The binder covers a patch on a DUF739 family protein from Dialister, where helices and neighbouring loops present aromatic side chains among polar and charged ones. The binder is an antibody Fv, with residues numbered sequentially along each chain rather than by an antibody scheme.

Target sequence: MRGKERPKFKYDYLRGFIRENFETLANYASFLGISPSTLNDRLNGNTSFTQDDIYKTANFALDRKLTAAEVDLLFFNF

Starting design: VH: EVKLEESGGGLVQPGGSMKLSCVASGIDISDYRMSWVRQSPEKGLEWVAEIDYESNNYATHYAASVKGRFTISRDDSKSSVYLQMNNLRPEDTGIYYCTTGTGGVSPKNYWGQGTSLTVSS VL: DIVLTQSPASLAVSLGQRATISCRASESLSEDGVNFVNWFQQRPGQPPKLLIYASSLLKSGVPARFSGSGSGTDFSLNIHPMEEDDTAMYFCQQYRELPWTFGGGTKLEIK

The two are predicted to dock like this:
Amino acid sequence: MRGKERPKFKYDYLRGFIRENFETLANYASFLGISPSTLNDRLNGNTSFTQDDIYKTANFALDRKLTAAEVDLLFFNF
Amino acid sequence: EVKLEESGGGLVQPGGSMKLSCVASGIDISDYRMSWVRQSPEKGLEWVAEIDYESNNYATHYAASVKGRFTISRDDSKSSVYLQMNNLRPEDTGIYYCTTGTGGVSPKNYWGQGTSLTVSS
Amino acid sequence: DIVLTQSPASLAVSLGQRATISCRASESLSEDGVNFVNWFQQRPGQPPKLLIYASSLLKSGVPARFSGSGSGTDFSLNIHPMEEDDTAMYFCQQYRELPWTFGGGTKLEIK
């Protein structure tokens, strides 16, 4: 059925990850090289996270690379 | 509250051996890269060794000055990290800290209080 | 090995004034807009304490009077206003590539 409503991504796990590893949204926005308002737009579903945002998070946020399952949970959760 | 507690330091003669232990509480170290960093008046802060977690096969890395003499290990079921130090030299003298996350962008950088090692005749 | 050169080695600052500590790297510490630099405070008889990570991200519980900046090979820690509790050694550290290396430290004290 092509008329099925498209699911929106949910960022509850990403918000938890930000709180845990960056402590504030301002710190995470600075890490990504974007403004806090741009980050809020992405977290609220008004704009999409870019491949660059996801790449930086997956490779540089921790002292290890995130797994594919972790990336899926953070950015592609329904 | 997260605590890292080192033990096993002391006085040892050149050529001797010593094993340091680090016990963690308030944290699940199985998710962390664990490291040893030492401090001396002469050389300041110097990274010594690190050990990765299980999913990276517990990969280890060593500073050139200790490679072949020191062995880092971990036992996640005991929340413990170890540093076996062999063929000790006077330049190994210092305070040895157990640390987390010395290579990442993360506020989760924890340090123990340190344990003192003196290598002297 | 990436060498970190801190300056000055010692700094005395009057209460309420600005303290600035420099860290210069022998190679770039930046990749894709991420700066792999930590700043630590070490008070006498204590282990190092993380103040700032990724060159400019403030650790929770650290007063807002601490700030970090820089890119490439030049980084700085700024303290304004200077307070009595800020008397300590300060270290930069790079974590762009192994071996992880530290600056030689800066002793900061009240003038």

All structures and binding effects here come from computation, and none is an experimental result. Each design mutates the parent, meaning the best design so far, and is compared with it.

## Design 1

Q: What does heavy-chain Pro107Ala, in CDR-H3, do?

A: Predicted binding is about the same, and the parent stays. Proline rests against the target's Asn21 and Glu23, while alanine keeps only Glu23. Light-chain Tyr53 gains contact with the target's Phe22, which may offset the loss.

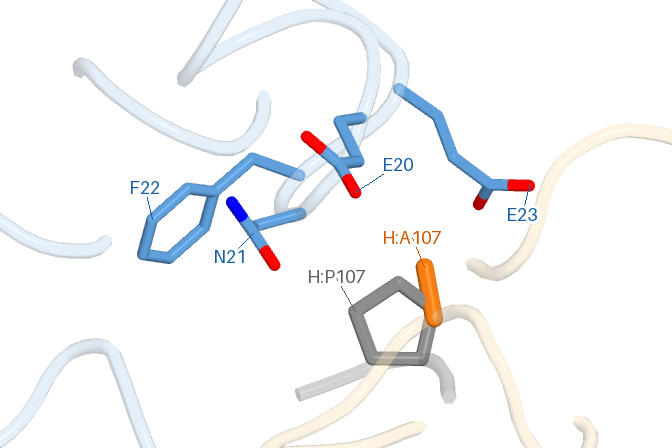
Heavy-chain Pro107Ala beside target Asn21 and Glu23, with the old side chain gray, the new one orange and target residues blue. Throughout, dashed lines are the polar contacts of just the one model drawn; some don't hold up in repeat predictions, and the text doesn't count them.

## Design 2

Q: How does light-chain Leu57His, in CDR-L2, fare?

A: It is predicted to bind far worse and is dropped. Leucine lies against the target's Phe22 and Asn27, whereas the histidine variant cannot be placed reliably. A flat, polar ring may fit this spot poorly.

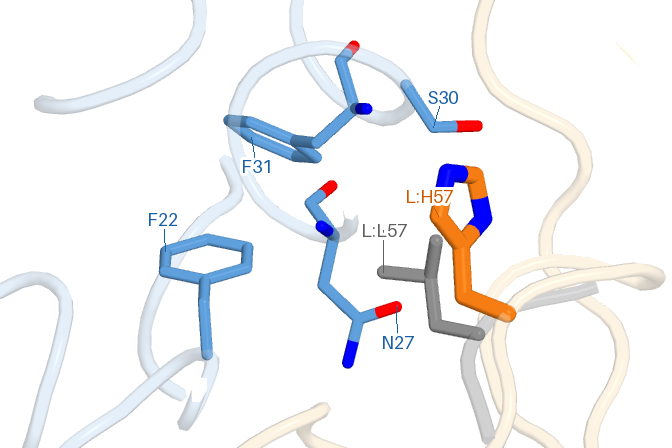
Light-chain Leu57His laid onto the parent's pose, with target Phe22, Asn27, Ser30 and Phe31.

## Design 3

Q: What happens with light-chain Leu57Ile?

A: This design is predicted to bind far worse, so leucine stays. No dependable binding arrangement replaces the one with leucine against the target's Phe22 and Asn27. Isoleucine is equally large and nonpolar but branches nearer the backbone, suggesting that shape matters.

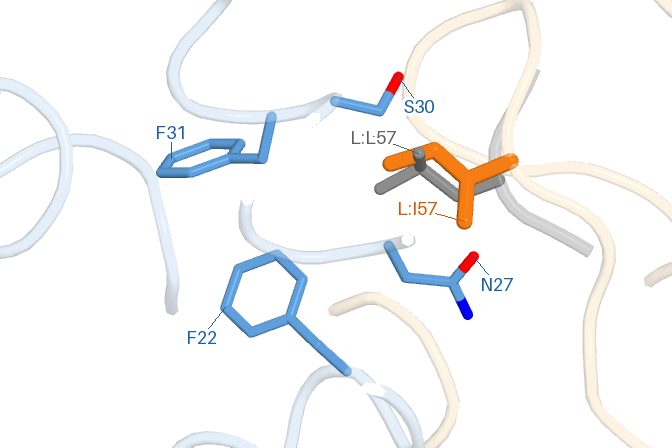
Light-chain Leu57Ile with target Phe22, Asn27, Ser30 and Phe31.

## Design 4

Q: What is the effect of light-chain Leu58Phe, in CDR-L2?

A: Predicted binding is essentially unchanged, and the parent is kept. Both residues hydrogen-bond to the target's Asn27 through their backbone, which probably explains why the side chain can change.

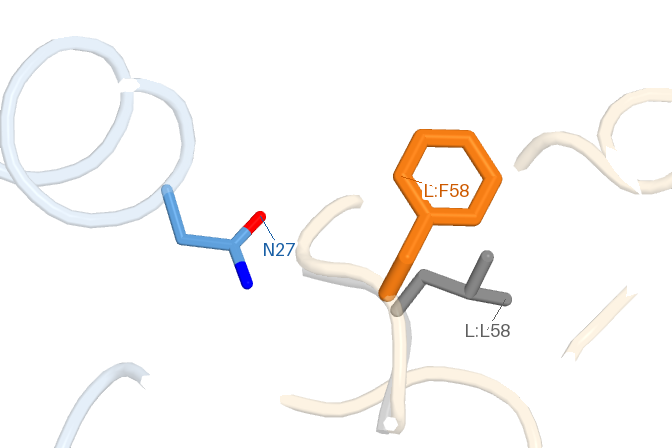
Light-chain Leu58Phe with target Asn27.

## Design 5

Q: How does light-chain Leu57Thr compare with the parent?

A: The model predicts far worse binding, and the mutation is discarded. The variant's position on the target is uncertain. Threonine, shorter and partly polar, probably cannot reproduce leucine's fit against the target's Phe22 and Asn27.

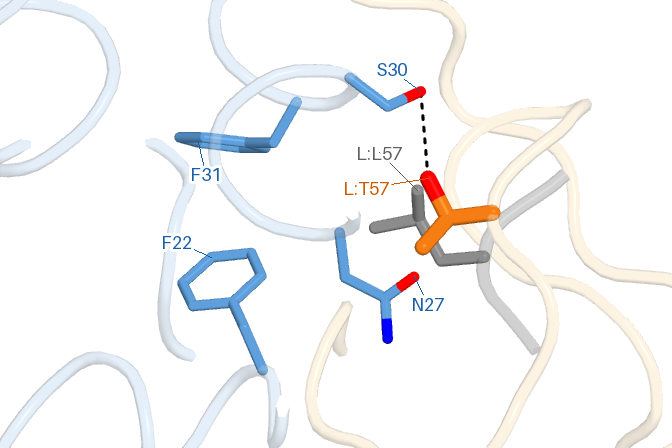
Light-chain Leu57Thr with target Phe22, Asn27, Ser30 and Phe31.

## Design 6

Q: What follows from light-chain Lys59His, in CDR-L2?

A: It is predicted to bind far worse and is not kept. Lysine forms a salt bridge with the target's Glu23, while the variant yields no trustworthy complex. Histidine is shorter and mostly uncharged at neutral pH, so it likely gives up that pairing.

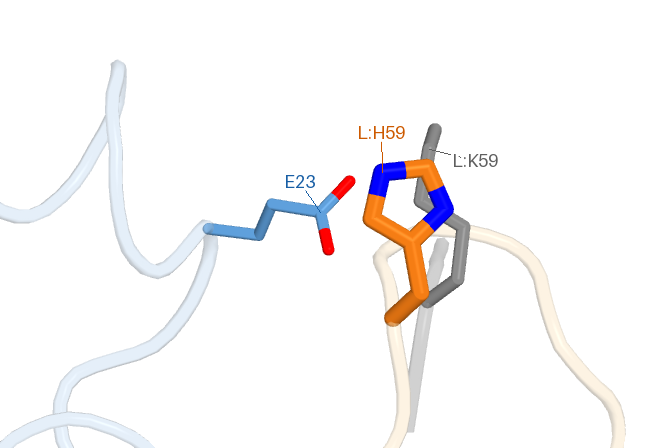
Light-chain Lys59His laid onto the parent's pose, with target Glu23.

## Design 7

Q: What does the framework mutation light-chain Tyr53Lys do?

A: Far worse binding is predicted, so the parent stands. Tyrosine hydrogen-bonds to the backbone of the target's Phe22; with lysine, the model cannot settle on a placement. The rigid ring may be needed to hold a bonding group in position.

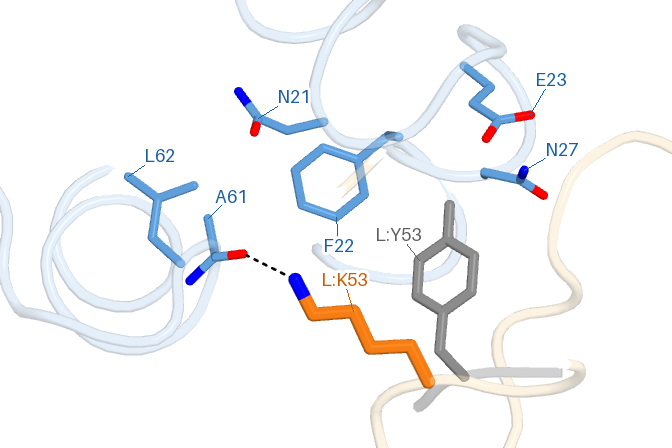
Light-chain Tyr53Lys with target Asn21, Phe22, Glu23 and Asn27.

## Design 8

Q: How does light-chain Leu57Val turn out?

A: The valine design is predicted to bind far worse and is set aside. It has no reliable docked structure. Although nonpolar, valine is shorter and branches earlier than leucine, and may not fill the space by the target's Phe22 and Asn27.

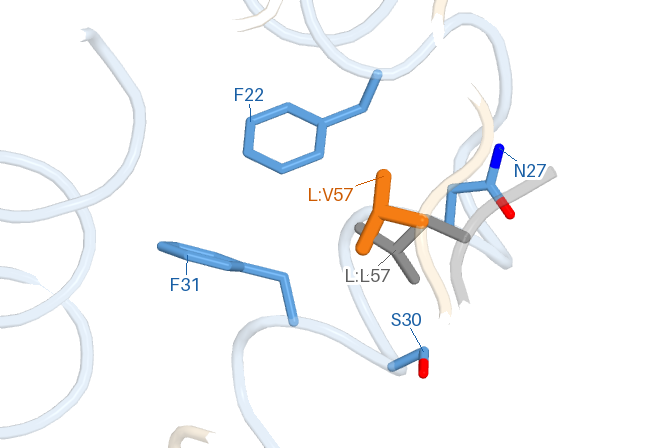
Light-chain Leu57Val with target Phe22, Asn27, Ser30 and Phe31.

## Design 9

Q: What comes of light-chain Val34Phe, in CDR-L1?

A: It is predicted to bind worse, and valine remains. Valine nestles against the target's Phe31 and Phe60, whereas the variant's placement is doubtful. Another ring may be too bulky among these aromatic side chains.

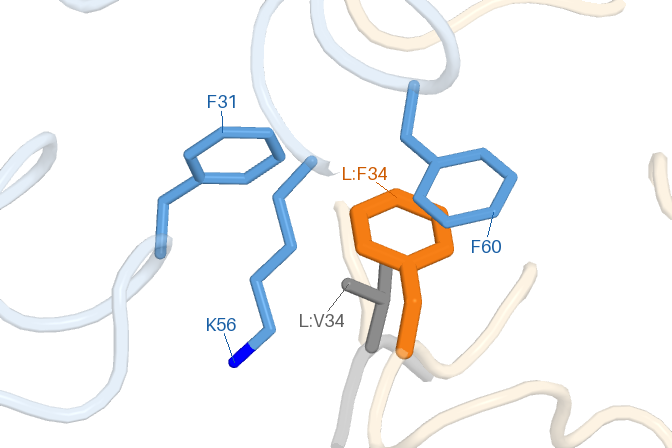
Light-chain Val34Phe with target Phe31, Lys56 and Phe60.

## Design 10

Q: What happens with light-chain Tyr53Asp?

A: This design is predicted to bind far worse and is dropped. No credible complex emerges to replace the one with tyrosine bonded to the target's Phe22 backbone. Since both charges fare poorly here, losing tyrosine's ring and hydroxyl is the likelier cause.

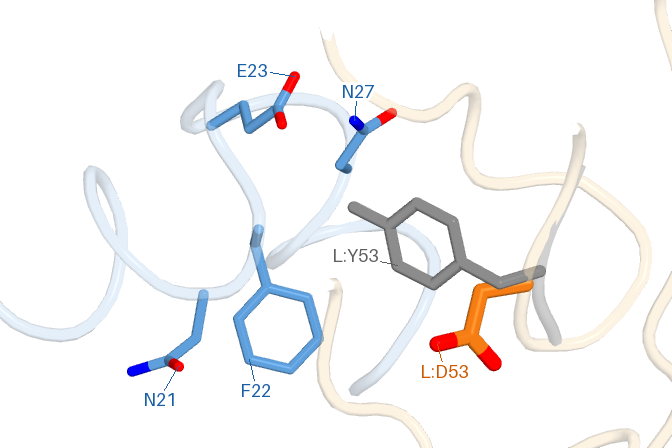
Light-chain Tyr53Asp with target Asn21, Phe22, Glu23 and Asn27.

## Design 11

Q: How does light-chain Leu57Phe fare?

A: The prediction is far worse binding, so leucine is retained. The model again gives no dependable placement. Phenylalanine is nonpolar, but its broad ring may not fit where leucine meets the target's Phe22 and Asn27.

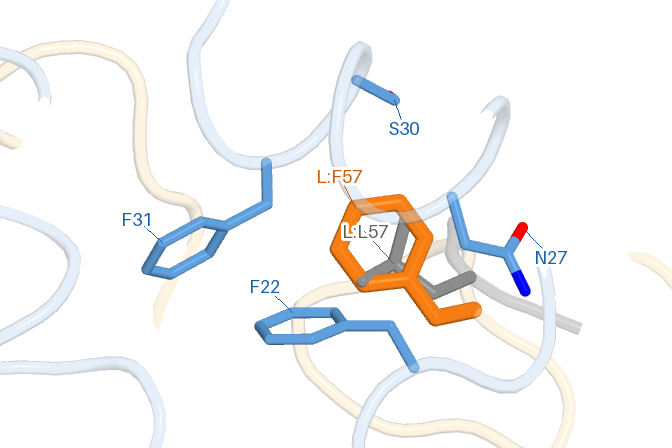
Light-chain Leu57Phe with target Phe22, Asn27, Ser30 and Phe31.

## Design 12

Q: What does light-chain Glu31Ile, in CDR-L1, do?

A: It is predicted to bind far better and becomes the parent. Both residues lie against the target's Phe60, but isoleucine offers the ring a nonpolar surface and probably avoids the cost of partly burying a charge. The gain comes even though heavy-chain Val105 loses its close contact with the target's Ala61.

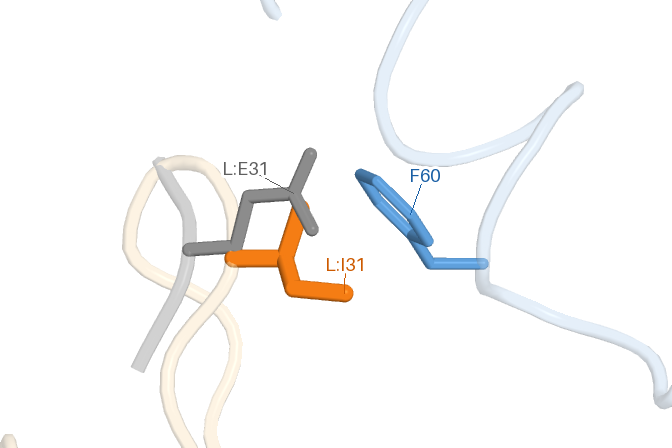
Light-chain Glu31Ile with target Phe60.

## Design 13

Q: What is the effect of heavy-chain Tyr53Arg, in CDR-H2?

A: This design is predicted to bind better, and the mutation is carried forward. In the current parent, tyrosine hydrogen-bonds to the target's Asp63; arginine forms a salt bridge with it instead. Heavy-chain Arg33 loses its own salt bridge to Asp63, so the new arginine may simply be better placed to pair with that charge.

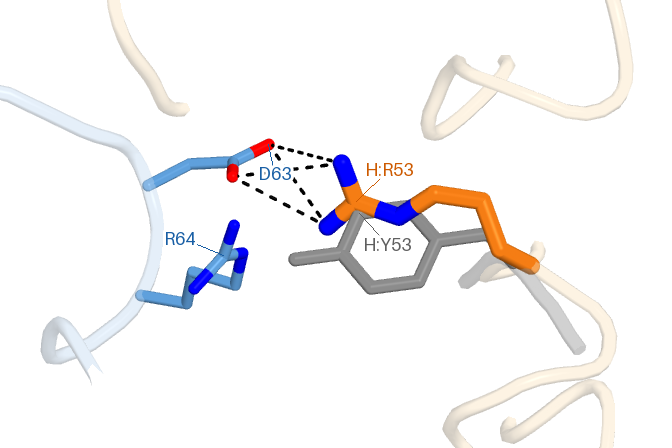
Heavy-chain Tyr53Arg with target Asp63 and Arg64.

## Design 14

Q: How does light-chain Leu57Asn compare with the parent?

A: It is predicted to bind far worse and is discarded. Leucine now contacts the target's Phe22, Asn27 and Ser30, but asparagine keeps only Asn27. Light-chain Asp32 also loses contact with the target's Tyr55. Asparagine branches like leucine but is polar, so the site appears to need both leucine's shape and its nonpolar character.

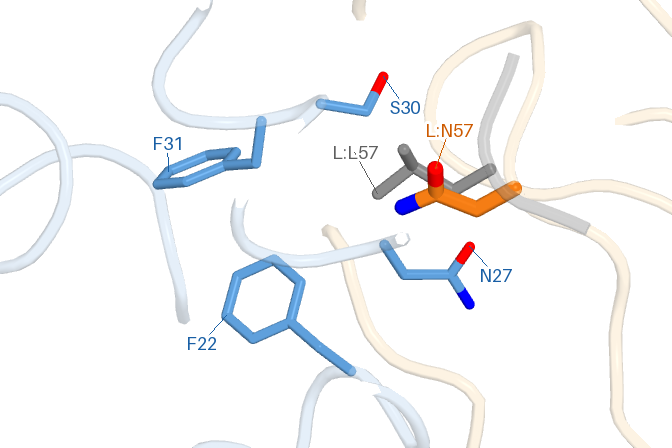
Light-chain Leu57Asn with target Phe22, Asn27, Ser30 and Phe31.

## Design 15

Q: What follows from heavy-chain Thr102Gly, in CDR-H3?

A: Predicted binding hardly changes, and the parent stays. Neither residue makes a lasting contact with the target, so removing the side chain apparently costs the interface little.

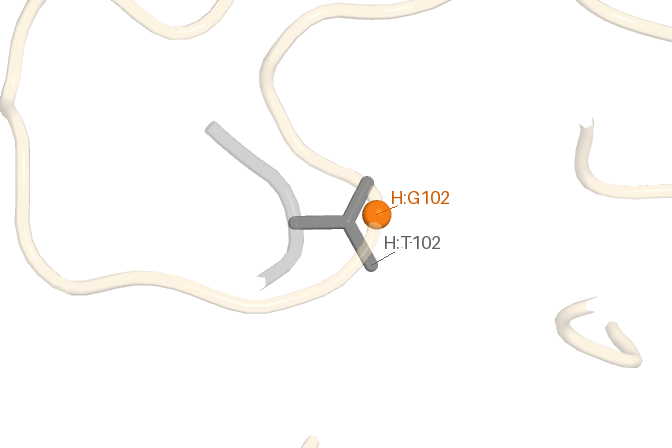
Heavy-chain Thr102Gly, with no target residue close enough to be drawn.

## Design 16

Q: What happens with heavy-chain Val105Thr, in CDR-H3?

A: The threonine design is predicted to bind better and becomes the parent. By this stage valine only grazes the target's Asn21, Ala61 and Leu62, while threonine hydrogen-bonds to the backbone of the target's Phe60. Swapping a methyl for a hydroxyl appears to turn a loose contact into a specific one with little change in size.

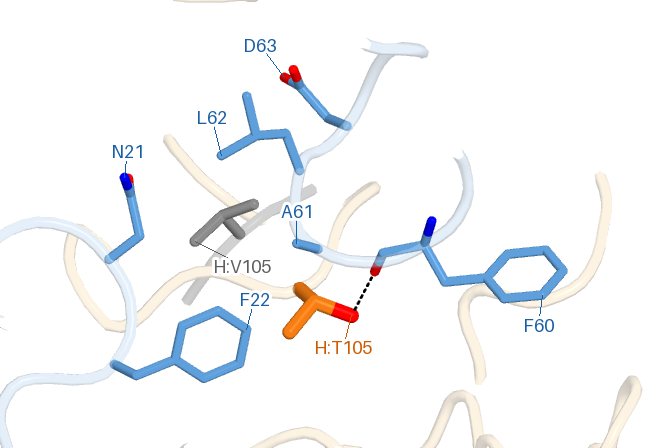
Heavy-chain Val105Thr with target Asn21, Phe60, Ala61 and Leu62.

## Design 17

Q: How does heavy-chain Arg33Tyr, in CDR-H1, turn out?

A: Far worse binding is predicted, so arginine stays. Arginine lies against the target's Asp63 and hydrogen-bonds to its backbone, whereas tyrosine makes no persistent contact. Light-chain Val34 also loses contact with the target's Lys56, and light-chain Ser60 trades a hydrogen bond to the target's Glu23 for simple contact. Arginine's long reach may help seat the whole antibody.

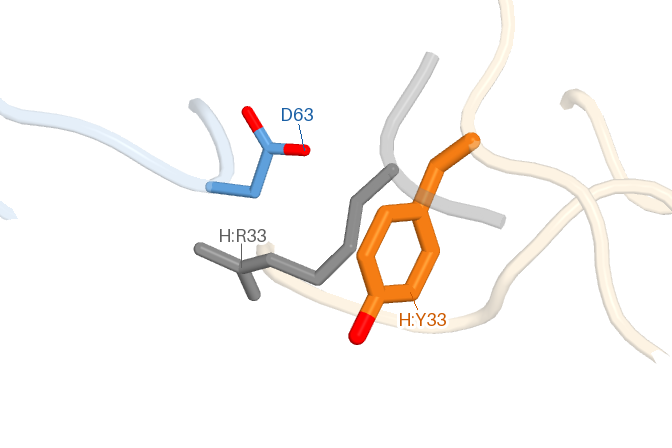
Heavy-chain Arg33Tyr with target Asp63.

## Design 18

Q: What does light-chain Ser56Ala, in CDR-L2, do?

A: It is predicted to bind about as well as the parent, which is kept. Serine hydrogen-bonds to the target's Ser30, while alanine only brushes it. That bond seems to add little, perhaps because water can replace it.

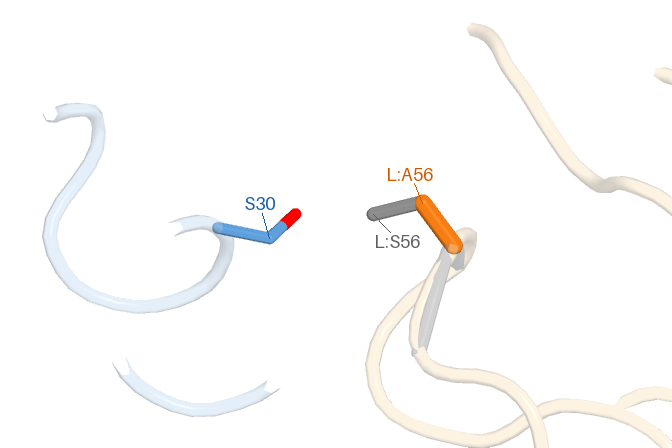
Light-chain Ser56Ala with target Ser30.

## What the target wants

The best design overall is design 16, carrying light-chain Glu31Ile, heavy-chain Tyr53Arg and heavy-chain Val105Thr. It is predicted to bind far better than the starting design, with a confidently modelled interface.

Final design: VH: EVKLEESGGGLVQPGGSMKLSCVASGIDISDYRMSWVRQSPEKGLEWVAEIDRESNNYATHYAASVKGRFTISRDDSKSSVYLQMNNLRPEDTGIYYCTTGTGGTSPKNYWGQGTSLTVSS VL: DIVLTQSPASLAVSLGQRATISCRASESLSIDGVNFVNWFQQRPGQPPKLLIYASSLLKSGVPARFSGSGSGTDFSLNIHPMEEDDTAMYFCQQYRELPWTFGGGTKLEIK

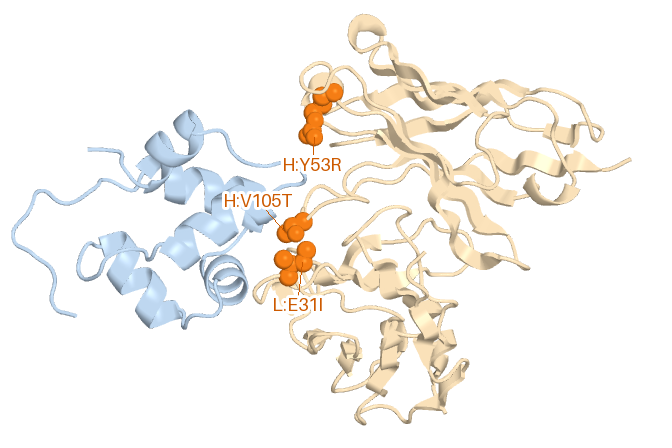
The whole final complex, with the target pale blue, the binder pale orange and the side chains that differ from the start as orange spheres.

Around the target's Phe22, Glu23 and Asn27, the predictions favor leucine at light-chain 57, tyrosine at light-chain 53 and a positively charged lysine at light-chain 59. At the target's Phe31 and Phe60, they favor aliphatic side chains: isoleucine at light-chain 31 and a compact valine at light-chain 34. A small hydrogen-bonding threonine at heavy-chain 105 suits the Phe60 backbone.

For the target's Asp63, they favor arginines at heavy-chain 33 and 53, although the latter sits near the like charge of the target's Arg64. Heavy-chain Lys108 also forms a salt bridge with the target's Glu20, but its importance is untested. Light-chain 56 and 58 and heavy-chain 102 and 107 tolerate the substitutions tried.

The predictions argue against changing the shape or polarity of light-chain Leu57, putting a charge at light-chain 53 or glutamate at light-chain 31, and placing rings at light-chain 34, light-chain 59 or heavy-chain 33.